# Sequence determinants of a two-helix binder against a GSKIP domain

## Target and site

The target was a GSKIP domain-containing protein from Tricholomatineae, and the modelled chain may be one domain of a longer protein. Mammalian GSKIP is known for binding the kinase GSK3.

Target sequence: MCSSDSPTHFFADELRRALAEQSFGLQTFHITTTENLHAKASATLLEGDEITISLTIRGYSVESNKPTVLSNLDDTVFESVENLLQSVSPKYEMKRHERWVRKLEGLLSVE

The site lay mostly on the target's helices. Its nonpolar part was formed by W100, V101, L104, L107 and L108, with F78 in a loop at one edge. Polar and charged residues, including N83, Q86, E93, R96, H97 and K103, surrounded it.

The binder was a 76-residue minibinder that met this site with two helices.

Starting sequence: NKKILKKILKIKKEFNKLNKLFNKAADFLEKKLKKAKKGSKEERRKVEKKAIAFFALYREFLKSIFEKLEQILKNQ

Backbone model:
Amino acid sequence: MCSSDSPTHFFADELRRALAEQSFGLQTFHITTTENLHAKASATLLEGDEITISLTIRGYSVESNKPTVLSNLDDTVFESVENLLQSVSPKYEMKRHERWVRKLEGLLSVE
Amino acid sequence: NKKILKKILKIKKEFNKLNKLFNKAADFLEKKLKKAKKGSKEERRKVEKKAIAFFALYREFLKSIFEKLEQILKNQ
């Protein structure tokens, strides 16, 4: 079973954990829906846009009222929050790339 | 078809750019591993830790690339 004591919190806990790990590439986020089989979060991208991220047993998906991000009719399901954020946020991609470069340079320069 | 190919070529370009840095790090670590074989046990352990960190980081990078490619093919 999941790591939480209650099934009603499993998806919210996982969504919170996953987004917290991506803090380097987000302005902010907060959980907005906690249900038995479904959690949602509001996330503000580095671009300034706000999206709603859903997590269910099928994976991660995006809801947005803005046509420039994704439509609320999009059925795209992502296997990871990283894949979702890479698909919707060029600045997240840039920050993730910079993070890899920094870590690689650390390996090359440490004696 | 053409749109898919353009997306794949963009990912390939991004992969090649960062992969060059990974190749440089791999060459550096190979040289240090060769040197550490002649060194103390502590020197070998330090270089081995760097090698483990390198492979973990490379694995993360490759996972990111494969997820992008898989998503493009799924959406088609």
């Amino acid at each position: 079973m999941c790591s939480s004591d209650s099934p009603t919190h499993f998806f919210a806990d996982e969504l919170r954990r996953a987004l917290a790990e991506q803090s380097f590439g987000l302005q902010t986020f907060h959980i907005t829906t906690t249900e038995n089989l479904h959690a949602k979060a509001s996330a503000t991208l580095l671009e300034g846009d706000e999206i709603t991220i859903s997590l269910t047993i099928r994976g991660y998906s995006v809801e947005s009222n803005k046509p420039t991000v994704l439509s609320n009719l999009d059925d795209t399901v992502f296997e990871s929050v990283e894949n979702l954020l890479q698909s919707v946020s060029p600045k997240y991609e840039m920050k993730r790339h910079e993070r890899w470069v920094r870590k690689l340079e650390g390996l090359l320069s440490v004696e | 078809n053409k749109k898919i190919l353009k997306k794949i070529l963009k990912i390939k370009k991004e992969f090649n750019k960062l992969n060059k840095l990974f190749n440089k790090a791999a060459d550096f670590l190979e040289k240090k591993l060769k040197k550490a074989k002649k060194g103390s046990k502590e020197e070998r352990r330090k270089v081995e830790k760097k090698a483990i960190a390198f492979f973990a980081l490379y694995r993360e990078f490759l996972k990111s690339i494969f997820e992008k490619l898989e998503q493009i093919l799924k959406n088609q």

In the starting design, L18, L21, F22, A25 and F28 on helix 1 and F54, L57 and F61 on helix 2 faced the nonpolar surface. E14, S64, E67 and K68 lay near the polar edge.

Structures and outcomes alike were computed, not measured: the effect of each sequence change was inferred from a structure prediction model's own assessment of the interface. Each design was compared with the running best, and its substitutions were carried forward only if it was predicted to be better.

## The F78 edge and the K103 region

The substitution E to F at position 67, on helix 2, is worth a look, because it was predicted to improve binding to the target by a large margin. The binder's E67 had hydrogen-bonded to target S80 and rested against N83. F67 gave up that hydrogen bond, kept N83 and added F78. L21 also gained contact with L104, and K24 with L108. A likely reason is that an aromatic side chain suits F78 better than a charged one. F67 was carried forward.

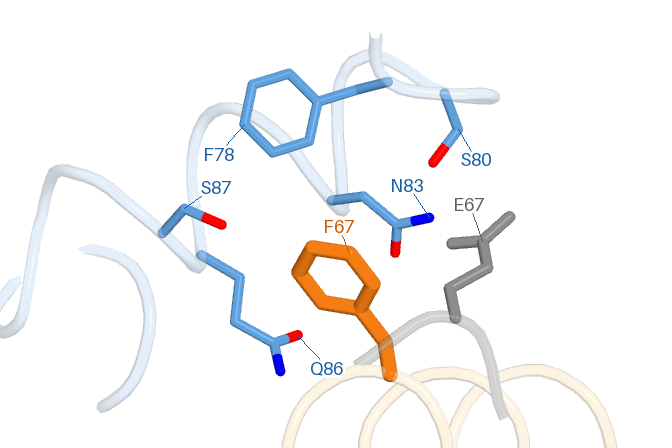
E to F at position 67, with the old side chain in gray, the new one in orange and target residues F78, S80, N83, Q86 and S87 in blue. Each close-up shows one of several predicted models, with close polar atoms joined by dashes; the description keeps to bonds found in a majority of the models.

With L to V at position 57 applied, binding to the target was presumably maintained. This helix 2 residue sat over K103 in the running best, and V57 touched W100 and L104 as well. The added contacts brought no predicted gain. Both side chains are nonpolar, which may be why the exchange was tolerated. L57 was retained.

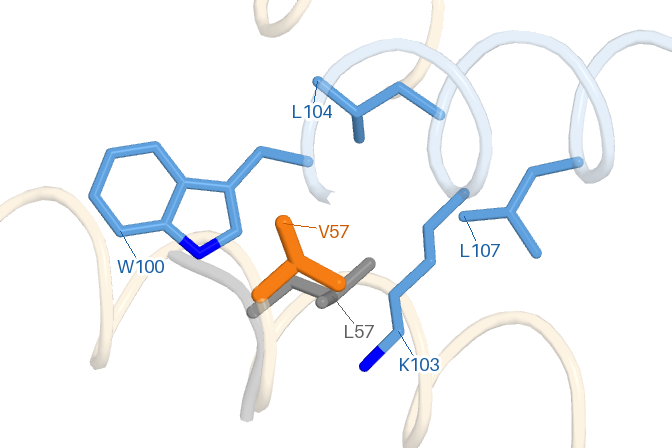
L to V at position 57, shown with target residues W100, K103, L104 and L107.

## The leucine patch and W100

The next design combined A to K at position 25, on helix 1, with K to M at position 50, on helix 2. Binding-wise, this variant was predicted to be severely impaired. A25 had touched L108; K25 reached both L104 and L108. M50 exchanged the lysine's contact with L107 for one with L108, and K24 lost its contact with L108. Placing a charged lysine among leucines was probably unfavorable, but the design does not separate the two substitutions. Neither was kept.

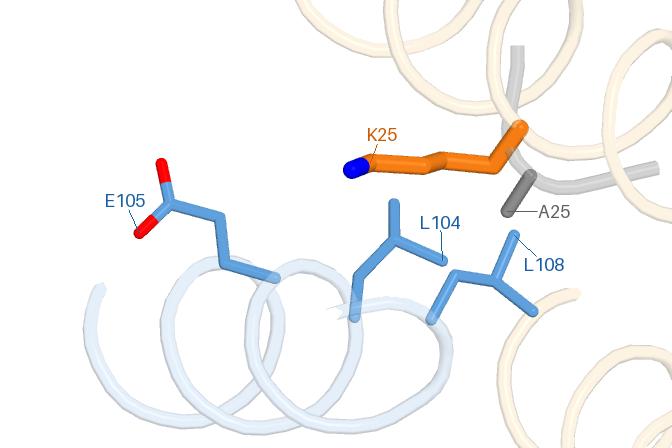
A to K at position 25, shown with target residues L104, E105 and L108.

Once F to Y at position 61 was introduced, the binder became neither a tighter nor a weaker one by prediction. F61, on helix 2, lay against W100, and Y61 did the same, while L18 gained contact with V101. Tyrosine preserves the aromatic ring, which probably explains the tolerance. The running best kept F61.

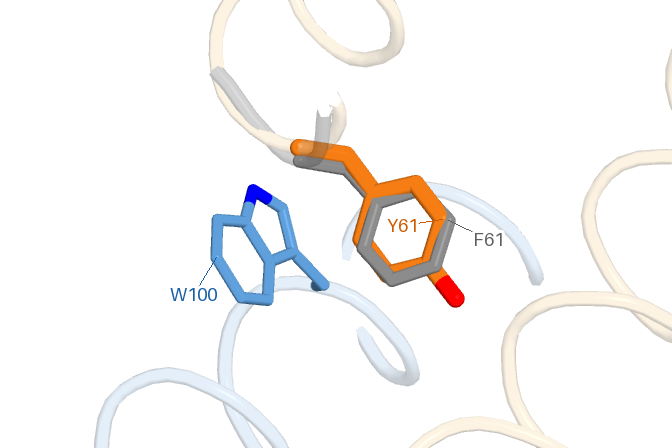
F to Y at position 61, shown with target residue W100.

Modelled next: A to V at position 25 together with A to I at position 53. Verdict: a predicted gain. A25 had met only L108, whereas V25 reached L104, L107 and L108. On helix 2, A53 had made no lasting contact with the target, and I53 now met L107. The larger nonpolar side chains probably covered more of the leucine surface. How much each contributed remains unknown. Both were carried forward, alongside F67.

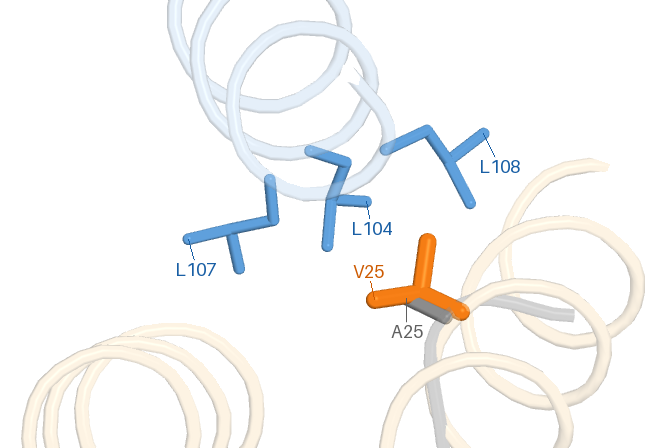
A to V at position 25, shown with target residues L104, L107 and L108.

The pair F to Y at position 28 and L to K at position 57 is worth a look, because it was predicted to impair binding to the target severely. In the running best, F28 on helix 1 touched L108, and L57 on helix 2 touched K103 and L104. The model could not place either replacement reliably, so the contacts offer no explanation. Lysine's charge is a plausible liability beside L104 and K103, but the effect cannot be assigned to one substitution. Both original residues stayed.

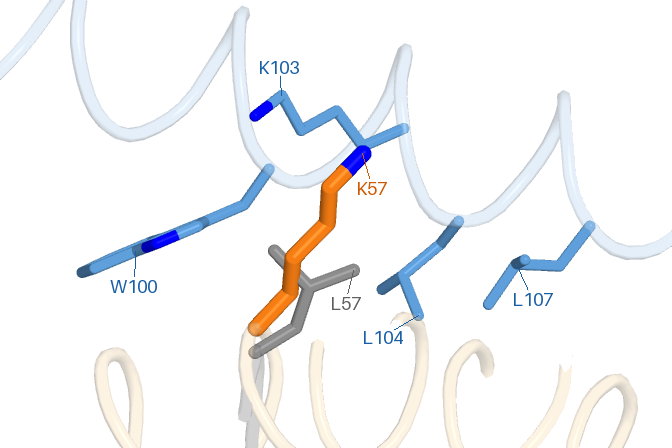
L to K at position 57, with the variant laid onto the earlier design's pose and target residues W100, K103, L104 and L107 drawn.

With F to L at position 22 and I to V at position 53 applied, binding to the target was presumably reduced. L22, on helix 1, still met L104, and V53, on helix 2, still met L107. L18 gained contact with L104, and L21 with E105. The contact list therefore does not account for the loss. Both new side chains are smaller, so reduced nonpolar coverage is one possible reason, with the shares unresolved. The running best was unchanged.

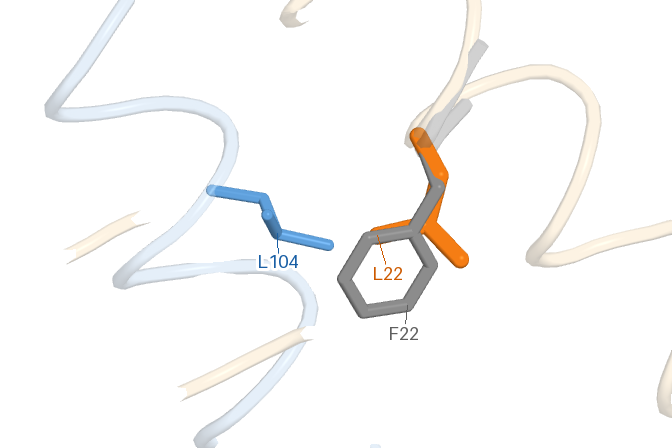
F to L at position 22, shown with target residue L104.

The following design paired V to N at position 25 with K to N at position 46. Binding-wise, it was predicted to be impaired. N25 retained L104 and L108 but lost L107, and F54 lost L107 too. At the start of helix 2, K46 had only a marginal contact with E111, which N46 did not keep. A polar amide is probably a poor match for the leucines around position 25, although the paired change leaves this unproven. V25 and K46 remained.

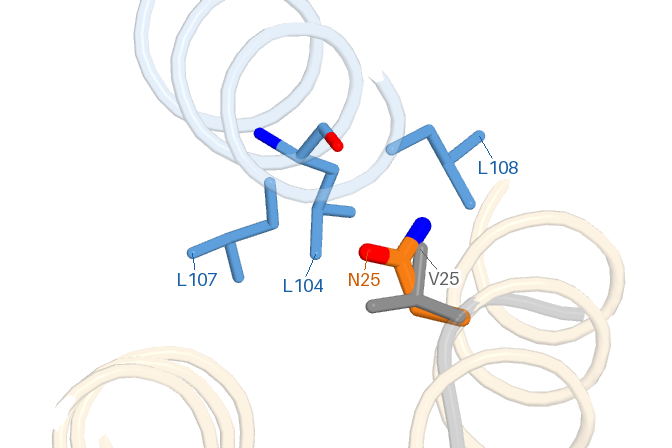
V to N at position 25, shown with target residues L104, L107 and L108.

## W100, H97 and the neighboring leucines

Once E to R at position 60 was introduced, the binder became a weaker one by prediction. On helix 2, E60 had both hydrogen-bonded to W100 and lain against it. R60 kept only the second of these contacts and brought a positive charge near target K103. The lost hydrogen bond and the charge repulsion are both plausible causes. E60 was retained.

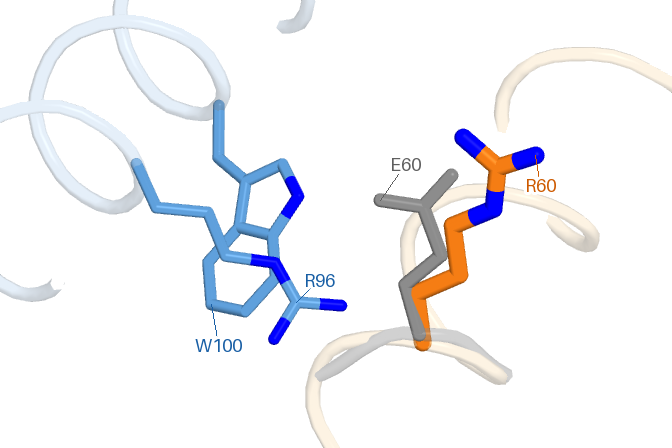
E to R at position 60, shown with target residues R96 and W100.

Modelled next: L to F at position 18. Verdict: neutral, as predicted. L18, on helix 1, had touched W100; F18 extended to H97 and V101. E14 also gained a hydrogen bond and direct contact with H97. These additions were not matched by a predicted gain, and the contacts do not show why. Both side chains are large and nonpolar, consistent with tolerance. L18 stayed in the running best.

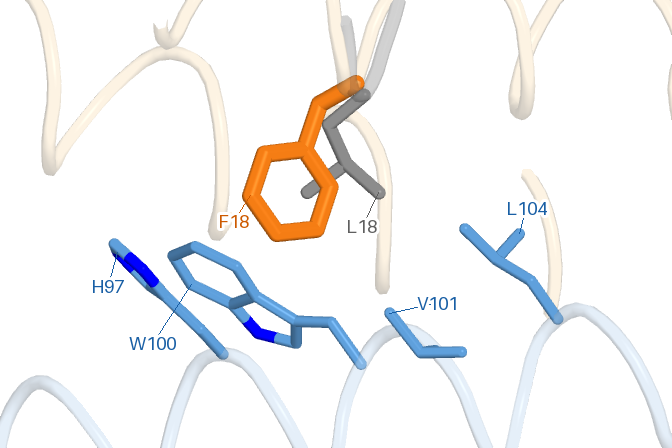
L to F at position 18, shown with target residues H97, W100, V101 and L104.

The combination of K to R at position 46 and I to L at position 53 is worth a look, because it was not predicted to move binding to the target. K46's marginal contact with E111 disappeared in R46, while L53 met L107 just as I53 had. Both exchanges preserve the general character of the side chain, positive in one case and nonpolar in the other, which may explain the result. Neither was carried forward.

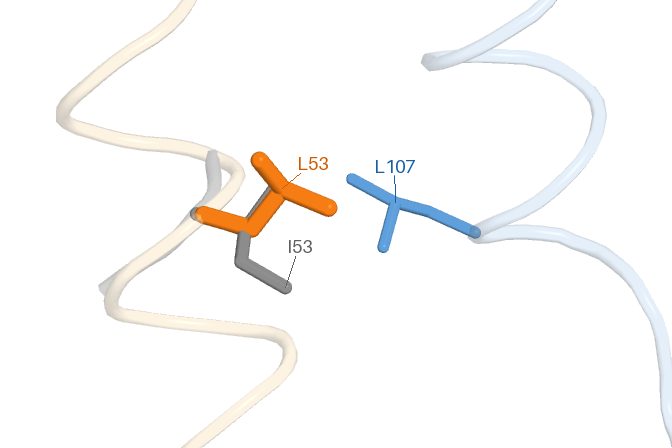
I to L at position 53, shown with target residue L107.

With L to V at position 57 applied, now in the background containing V25 and I53, binding to the target was presumably maintained. V57 kept K103 and L104 and added W100, while L18 lost its own contact with W100. That exchange of contacts may have balanced out. The running best again kept L57.

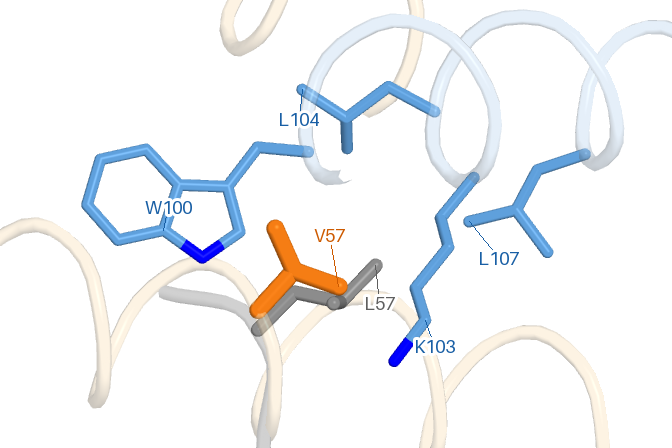
L to V at position 57 in the later background, shown with target residues W100, K103, L104 and L107.

Binding-wise, the variant with F to D at position 22 was predicted to be severely impaired. F22, on helix 1, had rested against L104, but D22 made only slight contact with it. L18 gained L104 and L21 gained E105, while E60 lost both its hydrogen bond to W100 and its contact with that side chain. The likely reason is that a small, charged aspartate is poorly suited to a leucine surface. F22 was retained.

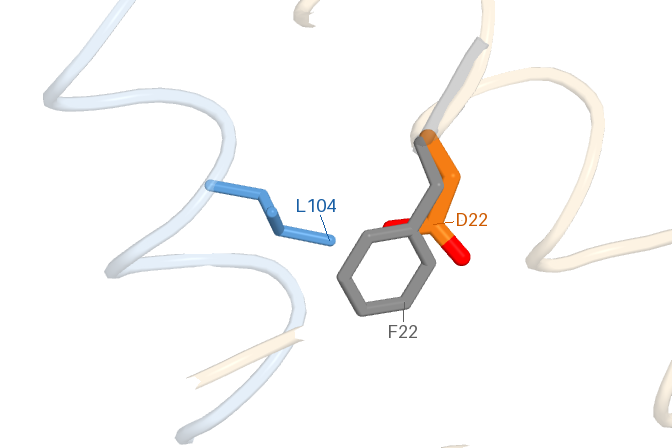
F to D at position 22, shown with target residue L104.

A further design carried L to Q at position 18 and E to M at position 60. Once both were introduced, the binder became a much weaker one by prediction. Q18 still met W100 and added contact and a hydrogen bond with H97. M60 lost both interactions with W100, leaving only a faint contact with R96. F22 and L57 gained W100, but S64 lost its contact with W100 and its backbone hydrogen bond to Q86. The missing interactions of E60 may have mattered, though the two substitutions were not separated. Neither was kept.

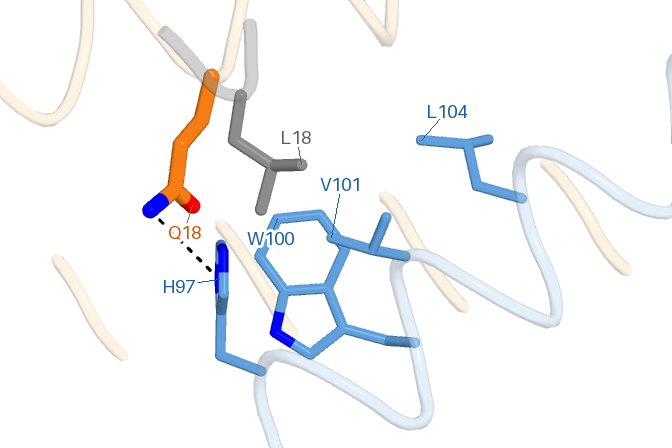
L to Q at position 18, shown with target residues H97, W100, V101 and L104.

Modelled next: E to I at position 14 with F to Y at position 61. Verdict: a predicted loss. E14, on helix 1, had been near the similarly charged E93; I14 removed that repulsion and touched H97. Y61 kept F61's contact with W100. The contacts do not explain the loss. The tyrosine alone had been predicted neutral in an earlier background, which raises suspicion about I14 without proving it. Both original residues stayed.

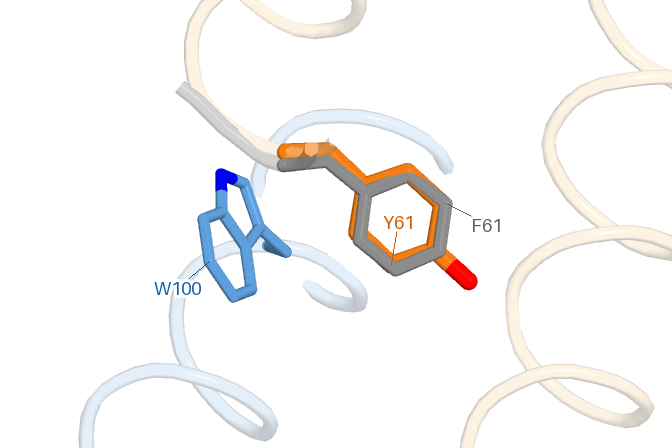
F to Y at position 61 in the later background, shown with target residue W100.

The substitution E to K at position 60 is worth a look, because it was predicted to impair binding to the target. K60 still lay against W100 but no longer hydrogen-bonded to it. E14 gained a hydrogen bond and contact with H97, which evidently did not compensate in the prediction. Loss of the hydrogen bond to W100 is the simplest explanation. E60 remained.

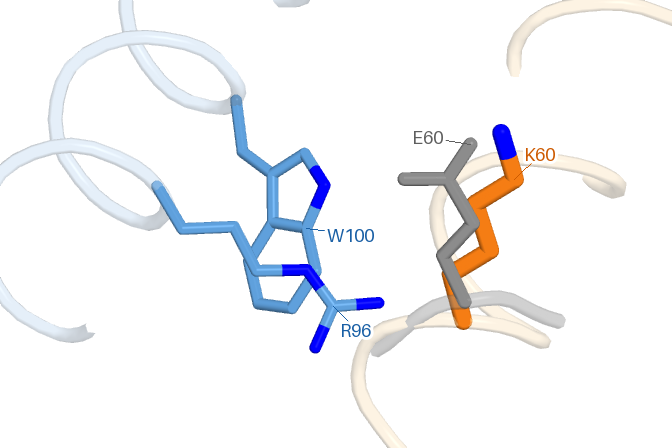
E to K at position 60, shown with target residues R96 and W100.

## The E93 edge and the S109 end

With K to S at position 68 applied, binding to the target was presumably maintained. K68, on helix 2, had formed a salt bridge with E93. S68 lost it but hydrogen-bonded to Q86, while S64 gained hydrogen bonds to E93 and R96, and F67 gained contact with Q86. These new polar contacts may have offset the lost charge pairing. K68 was retained.

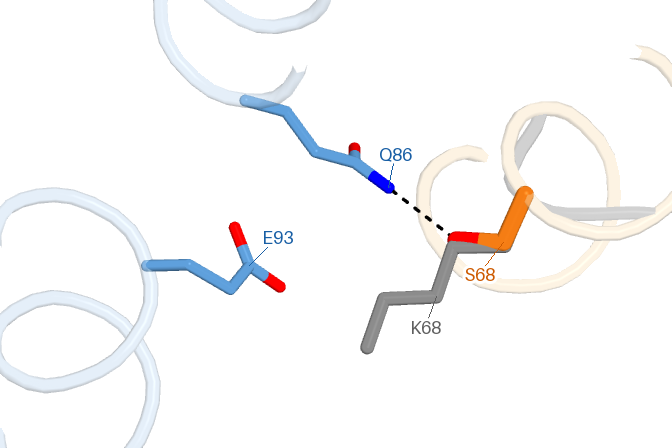
K to S at position 68, shown with target residues Q86 and E93.

Another design joined E to R at position 14 with E to A at position 60. Binding-wise, it was predicted to be impaired. R14 replaced the repulsion near E93 with a salt bridge and also touched H97. A60 still met W100 but lost the hydrogen bond made by E60. That loss is a plausible reason for the result, although the paired design cannot establish it. Neither substitution was carried forward.

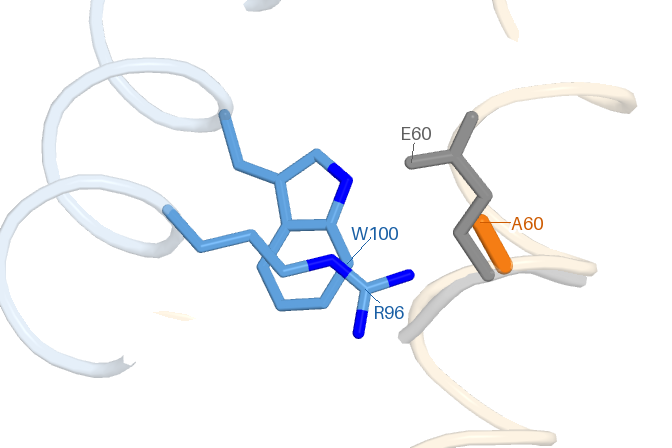
E to A at position 60, shown with target residues R96 and W100.

Once F to Q at position 28 and F to I at position 54 were introduced, the binder became a weaker one by prediction. Q28, on helix 1, kept L108, added S109 and hydrogen-bonded to the backbone of S109. On helix 2, I54 kept L107 but lost L104, and neighboring I53 lost L107. Reduced nonpolar contact with the leucines may have outweighed the new hydrogen bond, but the two substitutions were not tested apart. F28 and F54 remained.

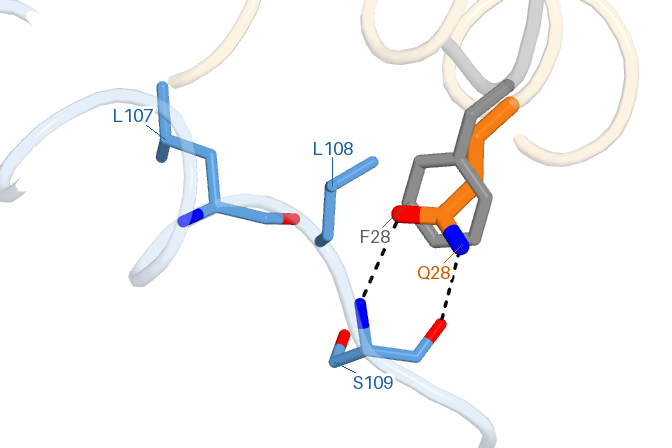
F to Q at position 28, shown with target residues L107, L108 and S109.

## The overall best design

The overall best design carried E to F at position 67, A to V at position 25 and A to I at position 53. It was predicted to bind far better than the starting design, and the model was confident in its interface.

Final sequence: NKKILKKILKIKKEFNKLNKLFNKVADFLEKKLKKAKKGSKEERRKVEKKAIIFFALYREFLKSIFFKLEQILKNQ

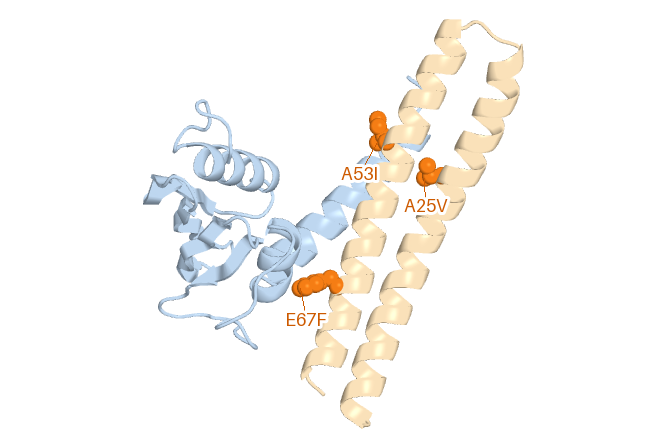
The whole final complex, with the target in pale blue, the binder in pale orange and the side chains that differ from the start as orange spheres.

## What this site favors in a binder

The predictions favored a continuous nonpolar surface facing L104, L107 and L108. Position 22 carried much of it: F was preferred, D alone was strongly disfavored, and L appeared only in a losing pair. At position 25, V was part of a winning pair, whereas K and N each appeared in losing pairs. Position 53 accepted I, and L beside it in a neutral pair, while V occurred in a losing one. Phenylalanine at positions 28 and 54 remained the safest choice, though its replacements were tested only in combinations.

Around W100, the predictions favored large nonpolar or aromatic side chains with one polar partner. Position 18 accepted L or F, and position 57 accepted L or V; Q at 18 and K at 57 came only in losing pairs. Position 61 tolerated F or Y, at least when changed alone. Position 60 favored E: R and K each lost when tested alone, and M and A appeared in losing pairs. All four lacked the hydrogen bond to W100.

At the outer edge, position 67 favored aromatic F beside F78 over charged E. Position 68 tolerated K or S, so the salt bridge with E93 did not appear essential. Position 14 remained unresolved, because I and R were tried only in losing pairs, even though both removed the repulsion near E93. Positions 46 and 50 were also tested only in pairs, which leaves the original lysines as the cautious choice.

The predictions therefore advise against placing charged or polar side chains among the leucines, and against giving up E60. They also caution against counting contacts alone, since several designs gained contacts without any predicted gain in binding.